A glycine, with no side chain to cover it, lies among the hydrophobic strand residues of the target, the PTS system glucoside-specific EIICBA component from Erysipelotrichales (possibly a single domain of it). The binder is a nanobody. Every structure, gain, loss and tie below is computed rather than measured.

Target sequence: MLKNIFKMKKIFQIYSPVNGKCVDLKDVNDQMFADKIMGEGVAFKYNGNTIYSPCKGKIVAVASTKHALGIETEDGIEILVHVGLETAEFNGNGFELLVNQNDKVTIGQPLLKIDRDFFETHHTDLITPVVVTSKGLNIEFTNKEEVTIKDVVMMINR

Starting nanobody: QLQLQESGPGLVKPSETLSLTCTVSGGSIISFFYAWSWIRQPPGKGLEWIGHIDVYGYAKYNPSLENRVTISVDTSKNQFSLKLSSVTAADTAVYYCARGRNVLEPNPDYDYRGQGTLVTVSS

A model of the two together, with the target as the first chain:
């Protein structure tokens, strides 16, 4: 019987934060994401109103404008979930945080609710990047276009 | 290694504006996970949080100072700054810039702090 290779190598799995479509960061209409200045990752288009945790970890960063959350895994990997483009401009309007700073979160746990009607009235793109801001990591990306919150979208090798 | 360095005039006249700049080197000020803080220590007293700013330019201030304080970020220069208006002798202190987590309820757990600069308010 072969040994479990996970004993020899740590692989961290990042799940989809939504039920929707996984798209390449290059297709995000924001150069900070498209040029990977914020990190490597993927983005999501979706019709739902809830953002779910893509990983197990701790909430270590919360934008004062509530549009983005930072999650740190047990091994110190930093994952940014950024809801929409130019959504900091609304100063928290349209977002409801379901978690607090220092909360421990699990995969698929609700993090944030979106008032989609509010953002549609303001012609806001709700595309949601999920990026790894930690450097020096080897990341493998899913080839699935259609995803649910039970699908792995990134595998991070140390 | 990330370094923070305060700069600005060490002497400010009463009723004028105290203006300091923090230069960040060895790392980028563009970071979602961190916020950039100003703190001060008056002679013989404890540390007092002045405020902080995130990468989006959103600032939060100590309520006791909020009517007189402005913090801003200049990502092109990798700097953030403090302006404190209408100063009095009570504003004489060692001023520090610092990095903390980008959170709604600031925690004074800073992982990097400058060496500090003394600002004296005097005629």
């Amino acid at each position: 019987m072969l040994k479990n290779i996970f004993k020899m190598k740590k692989i961290f799995q990042i799940y989809s934060p939504v039920n929707g479509k996984c798209v390449d960061l290059k297709d995000v209409n924001d150069q900070m994401f498209a040029d990977k200045i914020m990190g490597e990752g993927v983005a999501f288009k979706y019709n739902g109103n809830t953002i779910y945790s893509p990983c197990k970890g701790k909430i270590v960063a919360v934008a004062s404008t509530k549009h983005a959350l930072g999650i740190e895994t047990e091994d110190g990997i930093e994952i940014l979930v950024h809801v929409g483009l130019e959504t900091a401009e609304f100063n928290g309007n349209g977002f409801e945080l379901l978690v607090n700073q220092n909360d421990k979160v699990t995969i698929g746990q609700p993090l944030l609710k979106i008032d989609r009607d509010f953002f549609e009235t303001h012609h806001t793109d709700l595309i949601t990047p999920v990026v790894v801001t930690s450097k020096g990591l080897n990341i493998e990306f899913t080839n699935k276009e259609e995803v649910t919150i039970k699908d792995v979208v990134m595998m991070i090798n140390r | 290694q990330l370094q923070l360095q305060e700069s600005g005039p060490g002497l400010v006249k009463p009723s004028e504006t105290l203006s300091l700049t923090c230069t960040v080197s060895g790392g980028s000020i563009i970071s979602f996970f961190y916020a950039w803080s100003w703190i001060r220590q008056p002679p013989g007293k404890g540390l007092e949080w002045i405020g902080h700013i995130d990468v989006y330019g959103y600032a939060k201030y100590n309520p006791s100072l909020e009517n007189r304080v402005t913090i801003s970020v200049d990502t092109s220069k990798n700097q953030f700054s403090l302006k404190l208006s209408s100063v009095t002798a009570a504003d004489t202190a060692v001023y520090y810039c610092a990095r903390g987590r980008n959170v709604l309820e600031p925690n004074p757990d800073y992982d990097y702090r400058g060496q500090g600069t003394l600002v004296t308010v005097s005629s």

Numbering runs sequentially along each chain. Binder Phe32 and Phe33 in CDR1 cover that glycine, target Gly70. CDR2 meets target Ser64, Thr65, His67 and His82, while CDR3 runs past target Val62 and Gln101. Each round mutates the incumbent, the best nanobody so far.

Round 1 pairs Tyr58→Thr with Leu104→Tyr, and predicted binding is essentially unchanged. In CDR2, Tyr58 rests on target Ser64 and Thr65, whereas threonine only grazes Ser64. In CDR3, Tyr104 keeps leucine's packing against target Val62 and Ser64 but loses a backbone hydrogen bond to Gln101. The starting design stays.

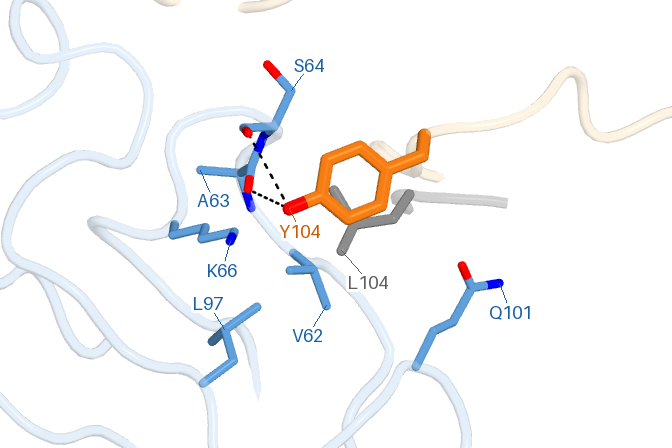
Leu104→Tyr near target Val62, Ser64 and Gln101, with the old side chain gray, the new one orange and target residues blue. Here and below, any dashes link polar atoms that lie close in one sampled model; the description keeps to bonds found in a majority of the models.

Round 2 combines Tyr56→Phe with Tyr58→Thr, and computed binding goes up. Tyr56 in CDR2 hydrogen-bonds to target His67 and His82; without the hydroxyl, the ring settles against target Phe33, Met38 and His82. Binder Val55 also reaches target Met38, and Thr58 contacts target Thr65. The new hydrophobic packing plausibly outweighs the losses, which include binder Arg101's salt bridge to target Glu78. Both mutations carry forward.

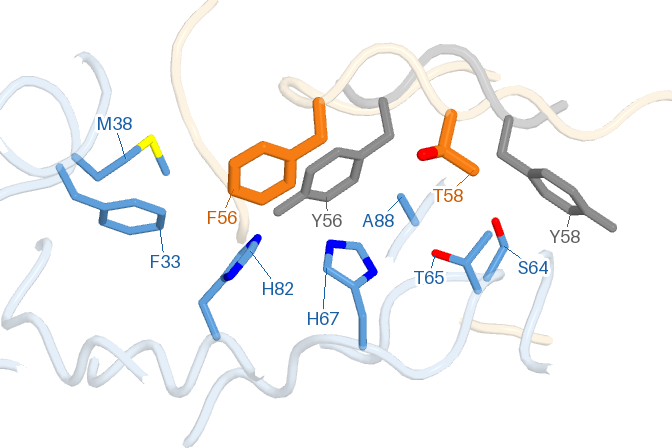
Tyr56→Phe and Tyr58→Thr with target Phe33, Met38, Thr65, His67 and His82.

In round 3, Phe56→Leu with Leu104→Gly underperforms in silico. Leu56 retains target Met38 but loses target Phe33 and His82. Gly104 trades packing on target Val62 and Ser64 for a backbone hydrogen bond with Val62. Either smaller residue may cover too little surface, and neither is kept.

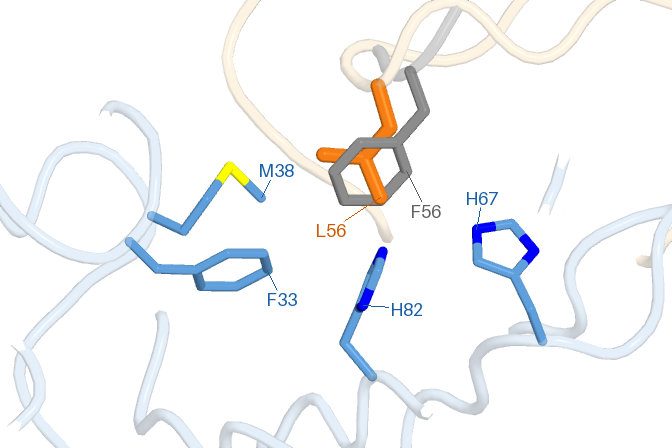
Phe56→Leu beside target Phe33, Met38 and His82.

Round 4 brings Ile30→Met and Arg101→Ile, which are predicted to impair binding severely. In the incumbent, Ile30 of CDR1 leans on target Ile37, and Arg101 of CDR3 only brushes target Val60. The variant cannot be placed reliably, so its contacts offer no explanation. It is dropped.

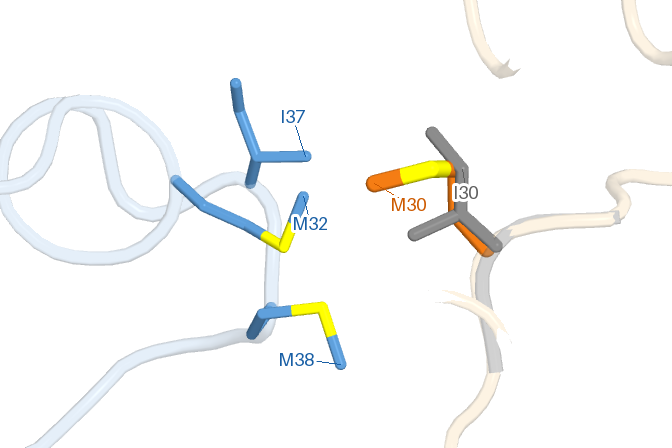
Ile30→Met near target Met32, Ile37 and Met38.

Round 5 introduces Val103→Thr, Leu104→Tyr and Asp109→Pro, all in CDR3; computed binding stays about level. Threonine replaces valine's packing on target Gln101 with a hydrogen bond. Tyr104 covers target Val62 and Ser64 as leucine does, and position 109 has no lasting contact either way. The incumbent stands.

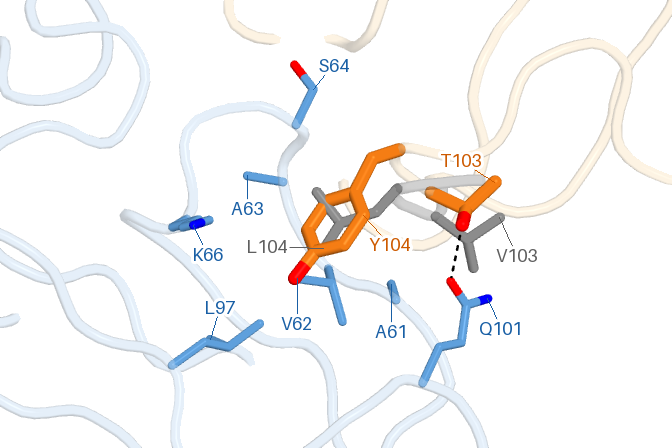
Leu104→Tyr and Val103→Thr with target Val62, Ser64 and Gln101.

With Gly100→Ser and Val103→Thr in round 6, predicted binding is about the same. Position 100 in CDR3 stays out of steady contact, and Thr103 again hydrogen-bonds to target Gln101. That bond may do little more than repay the cost of displacing water. Neither mutation is adopted.

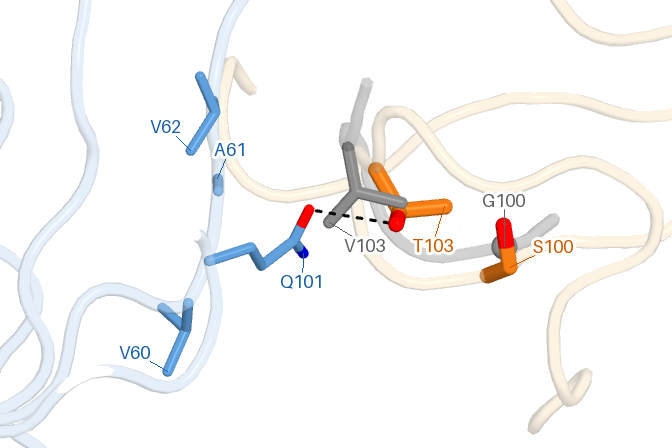
Val103→Thr and Gly100→Ser near target Val60, Val62 and Gln101.

Round 7 tries Phe33→His, Asp54→Gly and Phe56→Met, and computed binding falls steeply. No dependable pose emerges, and the variant is discarded. Binder Phe33 ordinarily lies across target Val60, Ala61, Gly70, Glu78, Ile79 and Thr133, a largely nonpolar bed that may suit histidine poorly. However, the ring at 56 also goes, as does Asp54, which skims target Ala63, so the cause is unresolved.

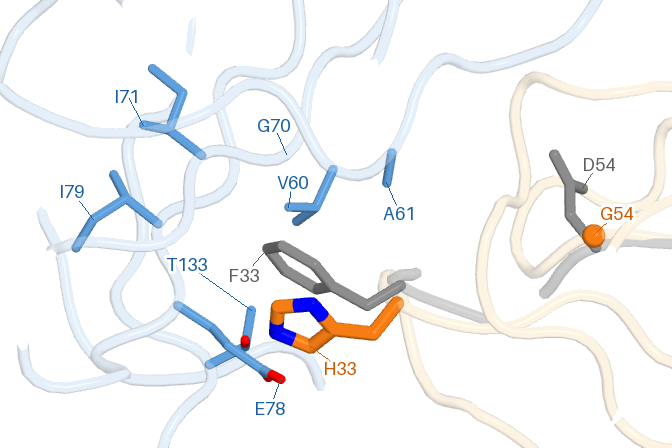
Phe33→His and Asp54→Gly laid onto the earlier design's pose, with target Val60, Gly70 and Ile79.

Round 8, with Phe33→Trp, Val55→Thr and Asn102→Asp, underperforms badly in silico. It has no trustworthy pose and is set aside. Tryptophan may be too bulky over target Gly70, threonine adds polarity where valine meets target Met38, and aspartate brings charge where Asn102 pairs with the backbone of target Val62. Any of these could contribute.

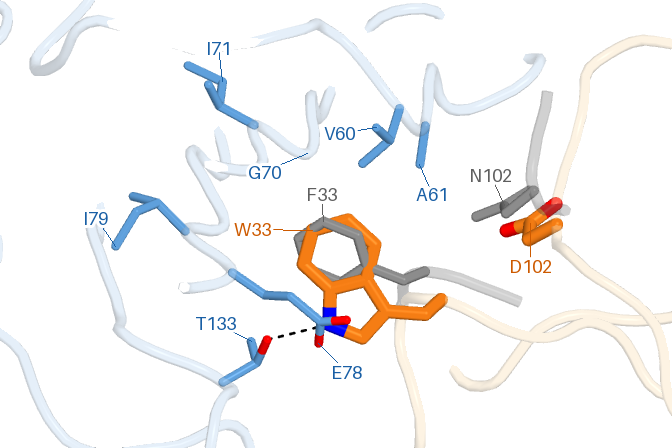
Phe33→Trp and Asn102→Asp with target Val60, Gly70 and Glu78.

In round 9, Lys60→Leu and Val103→Thr leave predicted binding roughly unchanged. Neither lysine nor leucine at CDR2 position 60 engages the target steadily. Thr103 sits against target Gln101 much as valine does, while binder Asn102 loses its backbone bond to target Val62. The incumbent remains.

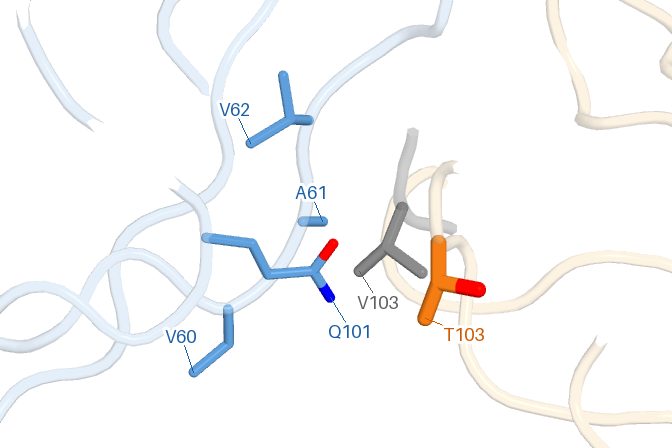
Val103→Thr beside target Val62 and Gln101.

Round 10 makes Ile30→Pro, Phe56→Asp and Arg101→His; predicted binding is greatly reduced. With no reliable placement, explanations are tentative. Aspartate would put charge against the hydrophobic patch around target Met38, and proline could distort CDR1 where isoleucine meets target Ile37. Nothing carries forward.

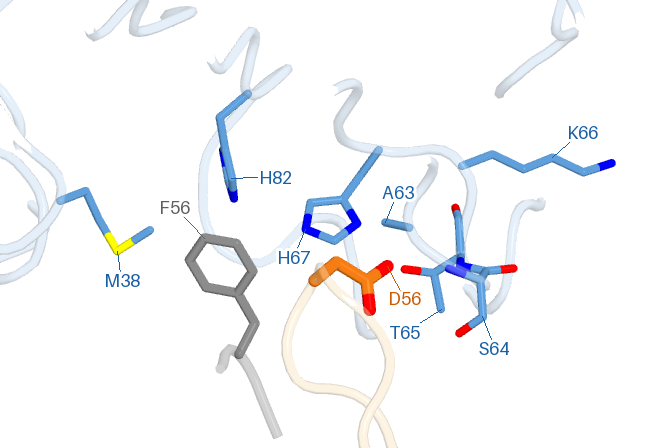
Phe56→Asp laid onto the earlier design's pose, near target Met38, His67 and His82.

Round 11 tests Phe32→Tyr, Phe56→Tyr and Thr58→Leu, and computed binding goes down sharply. The ring at 32 leaves target Ala61, Ala63 and Ala68 through Gly70 for Met38 and His82, suggesting that its original seat cannot accommodate a hydroxyl. Tyr56 regains hydrogen bonds to both target histidines but abandons target Phe33 and Met38. Leu58 only skims target Ser64 and Thr65. All three are dropped.

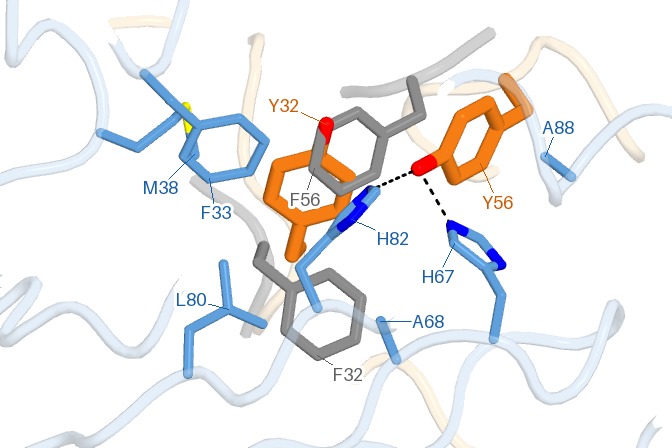
Phe32→Tyr and Phe56→Tyr among target Met38, His67, Leu80 and His82.

In round 12, Ala59→Thr with Val103→Ser outperforms the incumbent in silico. Thr59 in CDR2 just reaches target Ser64, where alanine has no stable contact. Ser103 exchanges packing on target Gln101 for light touches on Val62, Ser64 and Gln101. These faint contacts explain little, but binder Leu104 gains a backbone bond with target Val62 and packing on Leu97, so the benefit may be indirect. Both mutations are kept.

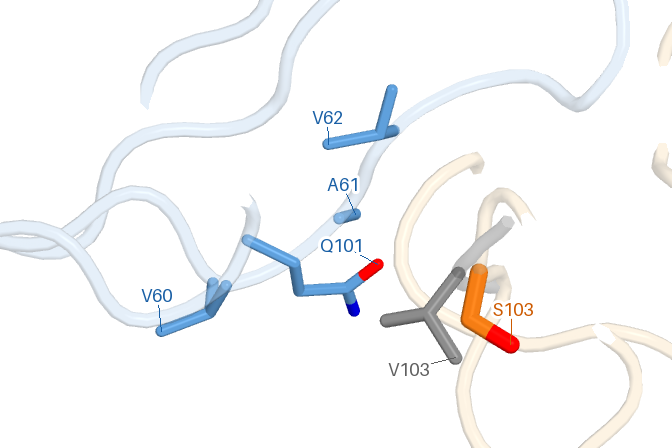
Val103→Ser beside target Val62 and Gln101.

Round 13's Thr58→Ser and Asn102→Ser are predicted to impair binding heavily. Ser102 preserves the backbone pairing with target Val62, but Ser58 loosens the contact with target Thr65. Binder Val55 and Phe56 both lose target Met38, and the ring shifts from target Phe33 toward His67. Displacement of CDR2 may explain the loss, despite a salt bridge gained between binder Arg101 and target Glu72. The incumbent holds.

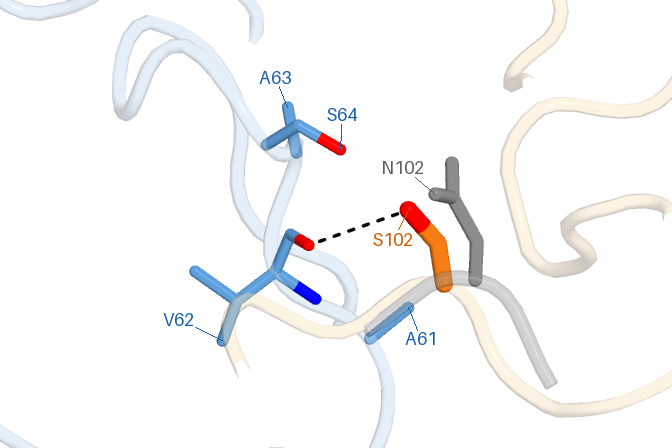
Asn102→Ser near target Ala61, Val62 and Ala63.

Round 14 joins Lys60→Leu, Ser103→Thr and Leu104→Tyr, and predicted binding is improved. Leu60 presses on target Ser64, which lysine only grazes, and binder Thr59 gains a backbone hydrogen bond there. Thr103 hydrogen-bonds to target Gln101 and takes over the backbone bond to Val62 from binder position 104. Tyr104 retains leucine's packing on target Val62, Ser64, Lys66 and Leu97. All three residues appear in earlier neutral rounds, so their value may depend on the combination or on Thr59. This variant becomes the incumbent.

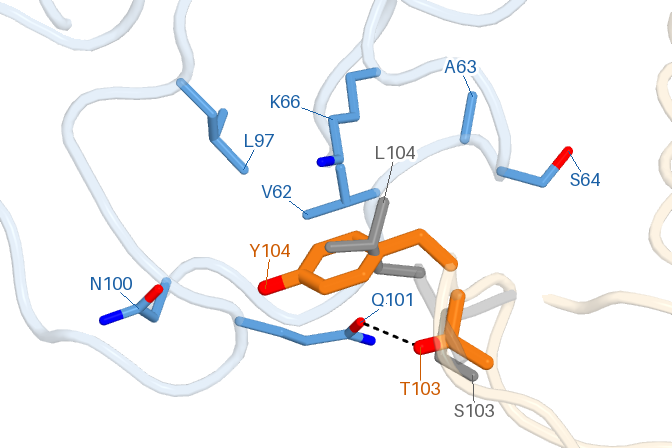
Leu104→Tyr and Ser103→Thr with target Val62, Lys66, Leu97 and Gln101.

Round 15 applies Phe56→Tyr, Thr59→Ser and Tyr104→Arg; computed binding drops a long way. Position 56 gives up target Met32, Phe33, Met38, Leu80 and His82 for His67 alone. Ser59 loses the bond to target Ser64, and Arg104 keeps none of tyrosine's contacts, perhaps repelled by target Lys66. The variant is rejected.

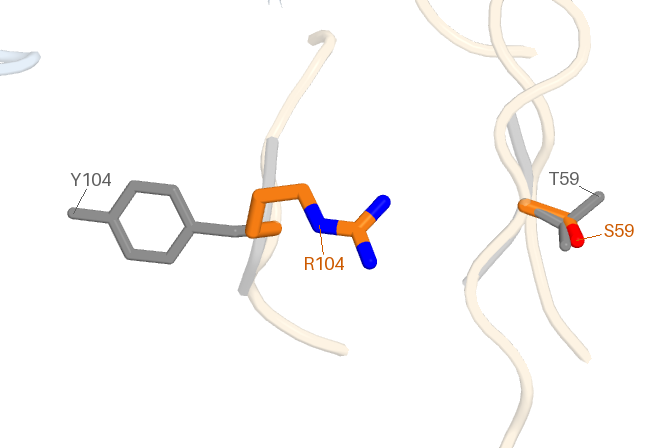
Tyr104→Arg and Thr59→Ser, with the old binder laid onto the new pose and no target residue close enough to draw.

The best design is that of round 14, which far outperforms the start in silico. Its net mutations are Tyr56→Phe, Tyr58→Thr, Ala59→Thr, Lys60→Leu, Val103→Thr and Leu104→Tyr, and its interface is confidently modelled.

Final nanobody: QLQLQESGPGLVKPSETLSLTCTVSGGSIISFFYAWSWIRQPPGKGLEWIGHIDVFGTTLYNPSLENRVTISVDTSKNQFSLKLSSVTAADTAVYYCARGRNTYEPNPDYDYRGQGTLVTVSS

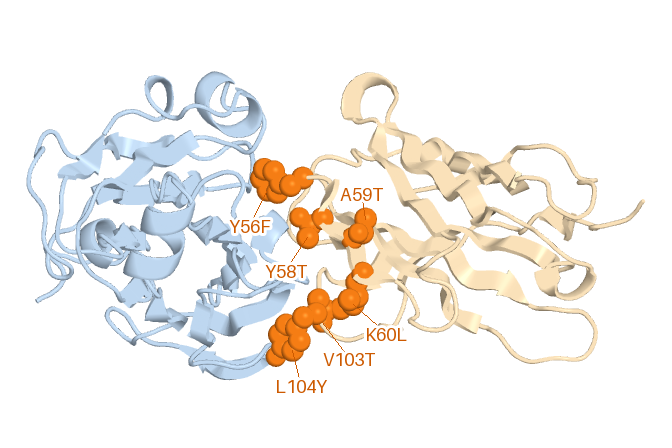
The final complex, with the target pale blue, the binder pale orange and side chains that differ from the start as orange spheres.

Against this target, the predictions favor phenylalanine at binder positions 32 and 33, over target Gly70, and at 56, which joins binder Val55 against target Met38. They favor binder Thr58, Thr59 and Leu60 along target Ser64 and Thr65. In CDR3, they favor Asn102 and Thr103 hydrogen-bonding to target Val62 and Gln101, followed by leucine or tyrosine at 104.

The changes to avoid are inferred from combined mutations: polar or larger rings at binder 32 and 33, a hydroxyl, charge or smaller side chain at 56, and glycine or arginine at 104. Binder Ile30 and Arg101 are best left in place. Throughout, added hydrogen bonds or salt bridges are not predicted to compensate for losing the hydrophobic packing around target Met38.